Reading the interface between a minibinder and HspQ

A tryptophan on a helix of the heat shock protein HspQ is the most distinctive residue of this binding site, which also includes loop phenylalanines, acidic side chains and the edge of a strand. The binder is a 78-residue miniprotein that meets the site with a helix, three strands and their loops. All structures here are predicted, and every change in binding is computed from them rather than measured.

Target sequence: MVSTMKTAKFAIGQVVRHRLFPFRGIIFDVDPQFANTDEWYEAIPADVRPRKDQPFYHLLAENAETEYIAYVSEQNLLEDQSGEPVRHPQIKEMFDKKPDGRYAPKRQSRH

Starting binder: EQEREEREFIRLARRFARSIIRTLRRLFGDEDFRVWMRIVFRIEDGKRRIYALIAVRRPGEWYLLIIFAPANSVRRRR

Computed backbone of the complex, before any changes:
Amino acid sequence: MVSTMKTAKFAIGQVVRHRLFPFRGIIFDVDPQFANTDEWYEAIPADVRPRKDQPFYHLLAENAETEYIAYVSEQNLLEDQSGEPVRHPQIKEMFDKKPDGRYAPKRQSRH
Amino acid sequence: EQEREEREFIRLARRFARSIIRTLRRLFGDEDFRVWMRIVFRIEDGKRRIYALIAVRRPGEWYLLIIFAPANSVRRRR
């Protein structure tokens, strides 16, 4: 691991893609370590349970067929430099697309 | 209705899990890998939400966890 420990590699509004599987998304929140429910984490069989001590990202995600919300560890993400827009129904609720093509979070991301 | 939307989400999540298996076989052949998937529900802000948990391991302790929710799921922070 060449990244700094616990320091997030990617930022809110950044487009990322999965390093193996054909899906990608826009980051809308970042946890410095796994922060989803302990109940779910403990339900994962121990032999397939990932490490908690890395950043996890909340994505407005898409694949070729559909859109969803995804929660993915940092080790499995790469920057998406394709320049293609992400198709997700919640983007316009959460982001302003800037004239230069970047995504900036809206000032009020909750009601 | 909501039951119909949940059934469709489960169908899509299962299809995605199968595509994960196909991708692993294409990239790594017949290497041993372990795939685990579970559909779970959670009460958030008084509303019942559905999620799909997918965990994967291959030899050499490479791990993947993806948690999916429907695209219209609530933003939970702040």

Each trial alters the parent, meaning the best design so far.

Trial 1. What does R42K/A71E, in the first strand and a loop, do to the starting binder?

Prediction: A large loss. In the parent, Arg42 hydrogen-bonds to target Asn36 and lies against Trp40, while binder Ala71 touches target Glu67 and Pro89. A glutamate beside Glu67 may be repelled, but the variant cannot be placed reliably, so this remains a guess.

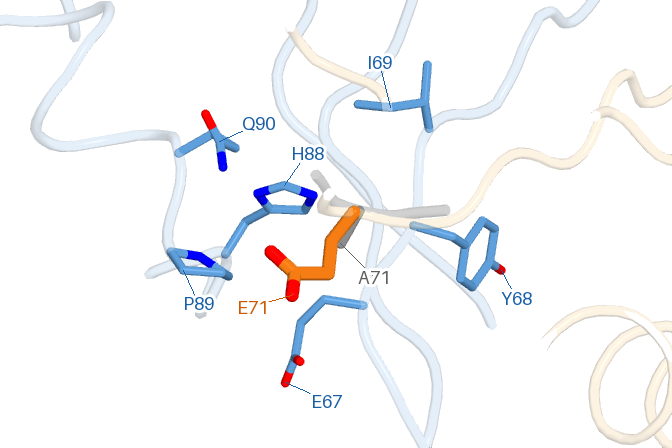
A71E near target Glu67 and Pro89, with the old side chain gray, the new one orange and target residues blue. The close-ups each come from a single predicted structure, whose polar contacts are dashed; the discussion ignores those that don't recur across predictions.

Trial 2. How does L12F/Y63P, in the helix and a loop, fare?

Prediction: Predicted binding is improved. Leu12 touches target Thr66, and Phe12 also reaches target Tyr68, plausibly a favorable meeting of aromatic rings. Pro63 stays against target Val48 and Arg49 but gives up the tyrosine's contact with Pro50 and a backbone hydrogen bond to Asn76. Binder Arg57 gains a salt bridge to target Asp47. Either change could be responsible, and both carry forward.

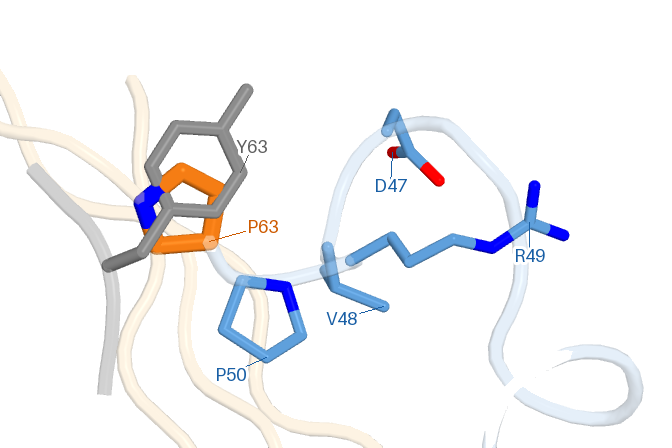
Y63P beside target Val48, Arg49 and Pro50.

Trial 3. What follows from R57L/L65I/P70A, in two strands and a loop?

Prediction: Predicted binding is much weaker. Leucine cannot keep Arg57's salt bridge to target Asp47, and isoleucine may fit differently from Leu65 against target Phe34, Ile44 and Pro50. Binder Pro70 only grazes the target. With no dependable model of the new complex, the cause stays open.

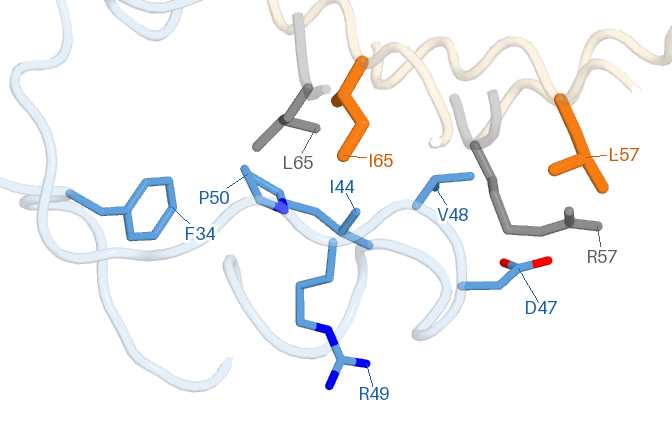
L65I and R57L with target Phe34, Ile44, Asp47 and Pro50.

Trial 4. What is the effect of R15K/R78Y, in the helix and at the chain's end?

Prediction: Predicted binding is essentially unchanged. Lys15 keeps the arginine's salt bridge to target Glu65, suggesting that either positive side chain serves. Neither residue at binder position 78 makes a lasting contact. The parent stays.

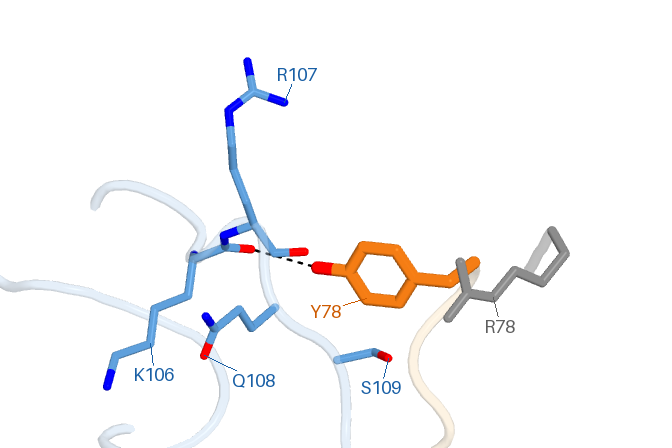
R78Y near target Lys106 to Ser109, with the old binder superimposed on the new pose.

Trial 5. How does T23W/V56I/R76T, in the helix, second strand and tail, compare?

Prediction: The predicted effect is negative. Thr23 rests on target Phe21, whereas the much larger tryptophan meets Leu20 instead. Binder Ile56 now reaches Phe21, and position 76 remains marginal. Elsewhere, binder Leu65 loses target Phe34, so the added bulk may disturb existing packing.

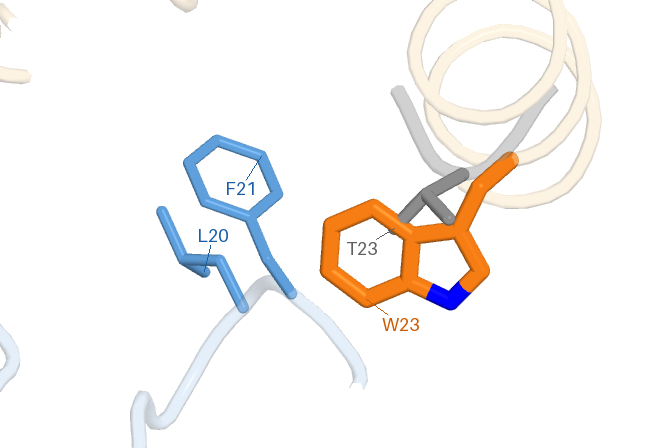
T23W beside target Leu20 and Phe21.

Trial 6. What happens with A55R/R58D, in the second strand and the following loop?

Prediction: A large predicted loss. Arg55 keeps alanine's contact with target Val48 and adds Pro45 and a salt bridge to Asp47, but binder Arg34 loses its own bridge to that aspartate. Asp58 abandons the arginine's contact with target Leu20 and hydrogen bond to Asn76. The new salt bridge seems merely to replace an old one while the loop lets go.

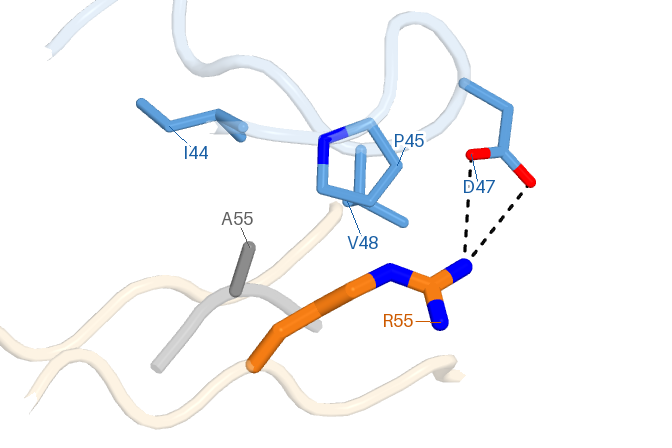
A55R among target Pro45, Asp47 and Val48.

Trial 7. What comes of E61V/A69F/N72T, in and around the third strand?

Prediction: Predicted binding is greatly reduced. In the parent, Glu61 forms a salt bridge with target Arg19, Ala69 pairs backbones with target Ile69, and Asn72 brushes target Gln90. Valine removes the charge, and phenylalanine might crowd the strand pairing, but the variant's placement is too uncertain to check.

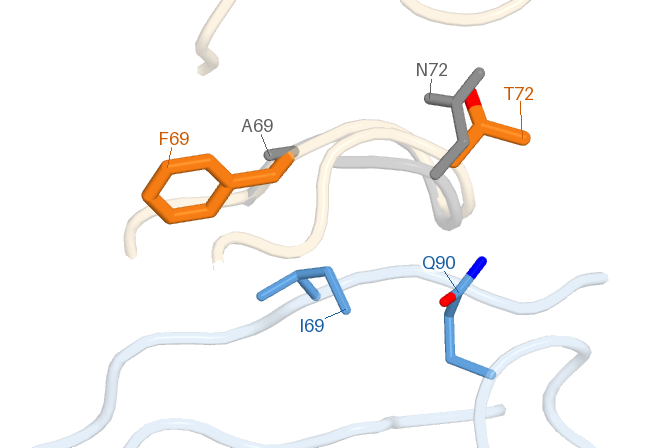
A69F and N72T near target Ile69 and Gln90.

Trial 8. How does the parent respond to L24V/F68I, in the helix and third strand?

Prediction: Predicted binding is stronger. Both smaller side chains keep their predecessors' partners: target Phe21 for Val24, and target Tyr68 and Ala70 for Ile68. Binder Phe16 now also reaches target Tyr68, perhaps because the trimming makes room, although binder Ile67 loses target Asn36. The two changes enter the parent together.

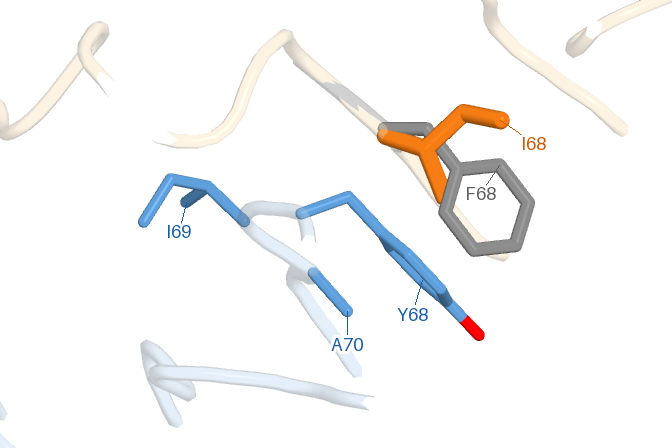
F68I against target Tyr68, Ile69 and Ala70.

Trial 9. What does I66A/R78A, in the third strand and tail, do?

Prediction: The variant is predicted to bind more weakly. Ile66 spans target His18, Phe21 and Phe23, while alanine reaches only Phe21, which binder Thr23 and Val24 no longer touch. Arg78 has only glancing contacts to lose, so an underfilled hydrophobic patch is the likelier explanation.

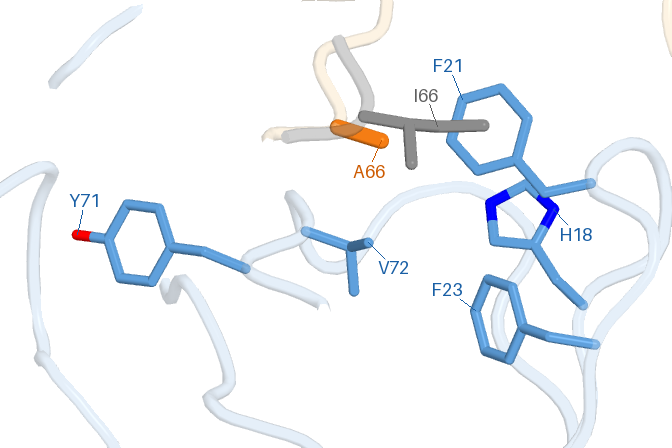
I66A facing target His18, Phe21 and Phe23.

Trial 10. What is the result of V40E/L65D, in the first and third strands?

Prediction: The predicted effect is strongly negative. Binder Glu40 touches target Trp40, as the valine does. Asp65 keeps target Pro50 and hydrogen-bonds to Ser73 and Asn76, but loses the leucine's contacts with Phe34 and Ile44. Those bonds probably cannot repay the cost of putting a charge in a nonpolar site.

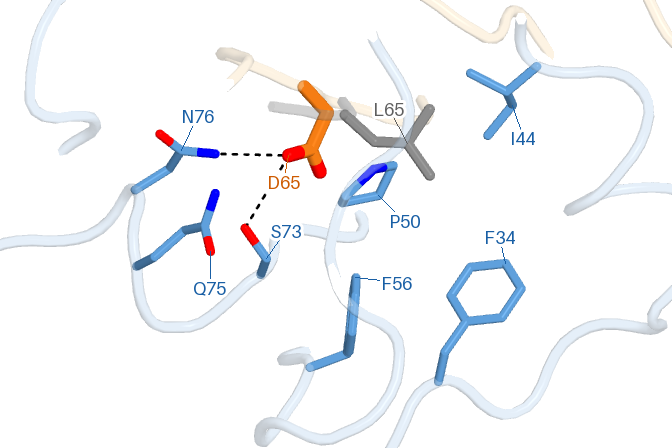
L65D among target Phe34, Ile44, Pro50, Ser73 and Asn76.

Trial 11. What about L65D/V74F, pairing that aspartate with a change in the tail?

Prediction: Again, a large predicted loss. Asp65 makes the same trade of packing for hydrogen bonds. Phe74 retains target Phe28 and Met94 but lacks the valine's contacts with Ile69 and Gln90. Two large losses sharing L65D cast suspicion on it, though neither isolates it.

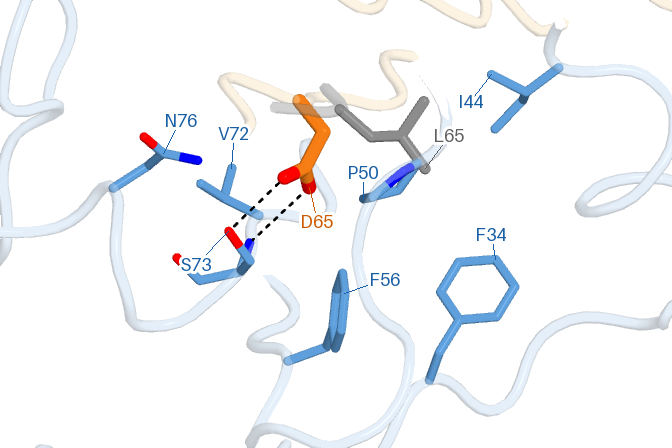
L65D with target Phe34, Pro50, Val72 and Ser73.

Trial 12. How does A55V/P63I, in the second strand and a loop, turn out?

Prediction: Predicted binding is reduced. Val55, like alanine, touches target Val48, while Ile63 meets target Pro50 in place of the proline's Val48 and Arg49. Binder Arg34 loses its salt bridge to target Asp47, as in trial 6, hinting that bulk at position 55 displaces it.

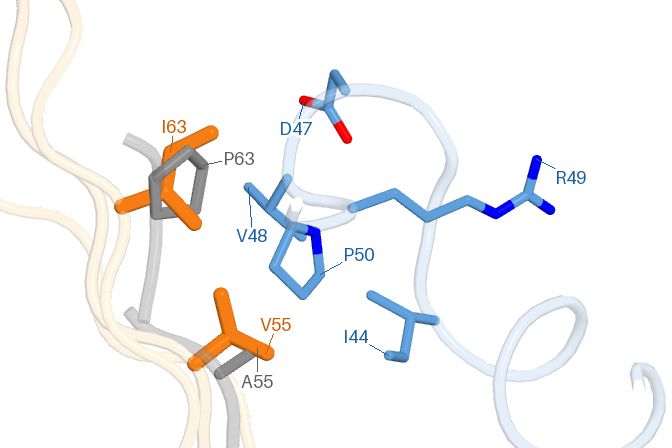
P63I and A55V around target Val48, Arg49 and Pro50.

Trial 13. What follows from P63Y/I68V/A69W, in and just before the third strand?

Prediction: The variant is predicted to bind far more weakly. The binder shifts, and Tyr63 lies against target Arg19 and Leu20, away from the proline's partners. Val68 trades packing with target Tyr68 and Ala70 for Ile69, taking over the backbone bond from binder position 69, where tryptophan finds no stable contact. As in trial 7, a large ring there may be incompatible with the original strand pairing.

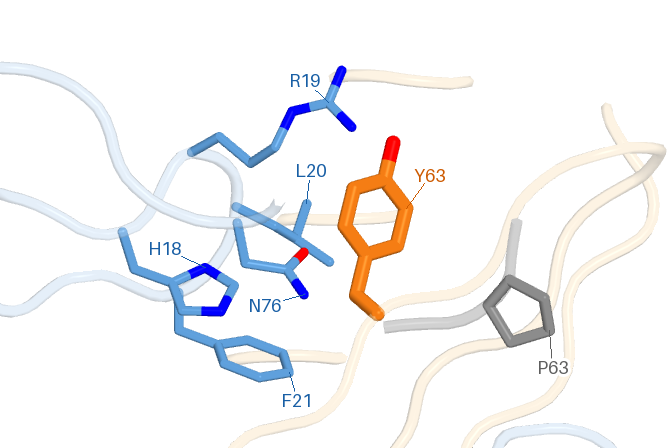
P63Y near target Arg19 and Leu20, with the old binder superimposed on the new pose.

Trial 14. What is the effect of W36Y/I68G, in the first and third strands?

Prediction: A predicted loss. Trp36 covers target Ala43, Ile44 and Pro45, while tyrosine meets Pro45 and Val48. Gly68 has no side chain to lay against target Tyr68 and Ala70, and binder Phe16 also loses Tyr68. Glycine tends to loosen strands as well, but either change may contribute.

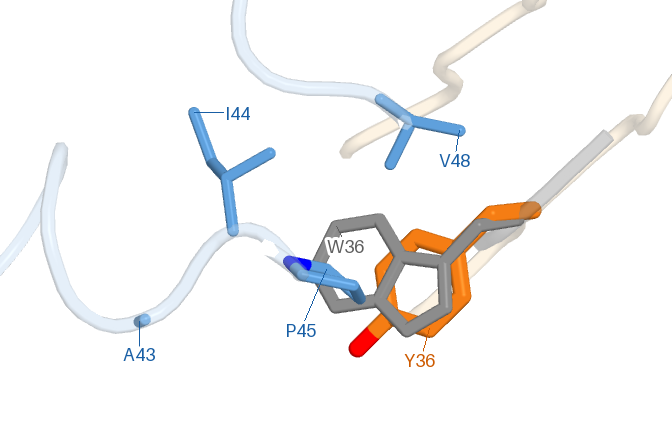
W36Y beside target Ala43, Ile44, Pro45 and Val48.

Trial 15. How does I20Y/R42E/A55E, in the helix and first two strands, fare?

Prediction: Predicted binding is much weaker. All three positions keep their target partners, Phe21, Trp40 and Val48 respectively, and Glu42 even adds a hydrogen bond to Trp40, so these contacts explain little. The new negative charges may be unwelcome near target acids such as Asp47. Binder Arg58 also loses target Leu20 and Asn76.

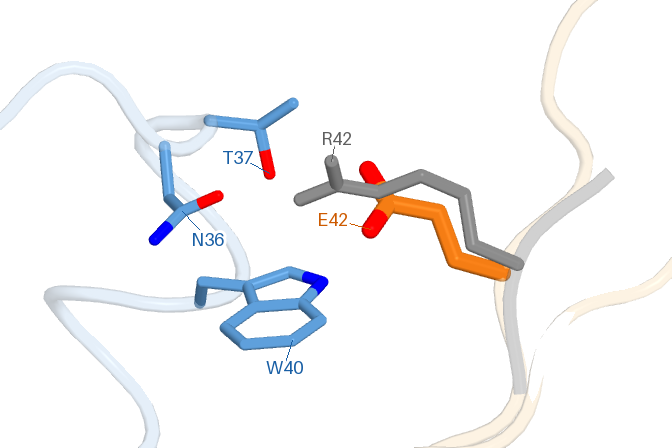
R42E beside target Asn36, Thr37 and Trp40.

Trial 16. What happens with L53Y/L64I/V74A, in two strands and the tail?

Prediction: A predicted gain. Tyr53 keeps the leucine's contact with target Trp40 and extends to Ile44. Ile64 retains target Asn76 but releases Phe21. Ala74 still touches target Phe28, Ile69 and Met94, and exchanges packing against Gln90 for a backbone hydrogen bond. Broader aromatic coverage and the new bond may both help, and all three changes are kept.

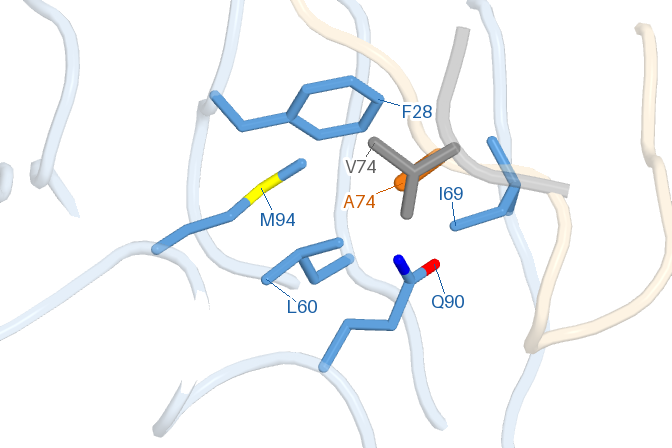
V74A among target Phe28, Ile69, Gln90 and Met94.

The best design overall carries L12F/L24V/L53Y/Y63P/L64I/F68I/V74A. Its interface is modelled with confidence, and it is predicted to bind far more tightly than the start.

Final binder: EQEREEREFIRFARRFARSIIRTVRRLFGDEDFRVWMRIVFRIEDGKRRIYAYIAVRRPGEWPILIIIAPANSARRRR

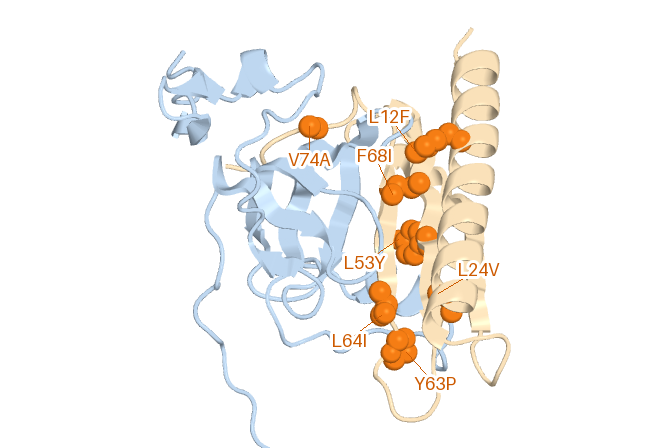
The final complex, with the target pale blue, the binder pale orange and side chains that differ from the start as orange spheres.

The predictions favor a binder whose third strand pairs, through the backbones of Ile67 and Ala69, with target Tyr71 and Ile69. Along that strand they favor substantial aliphatic side chains: Leu65 against target Phe34, Ile44 and Pro50, Ile66 against target His18, Phe21 and Phe23, and Ile68 against target Tyr68 and Ala70.

Around this core, the favored design places aromatic Phe12 and Phe16 on target Tyr68, Tyr51 and Tyr53 on target Trp40, and Trp36 on target Ile44 and Pro45. Modest side chains at binder positions 20, 23 and 24 surround target Phe21, compact Ala55 and Pro63 meet target Val48, and a positive residue at position 15 faces target Glu65.

Since the changes come in groups, the cautions are inferences. The predictions argue against aspartate at binder position 65, cutting 66 to alanine or 68 to glycine, enlarging the alanines at 55 and 69, and adding negative charge near the target's acidic residues.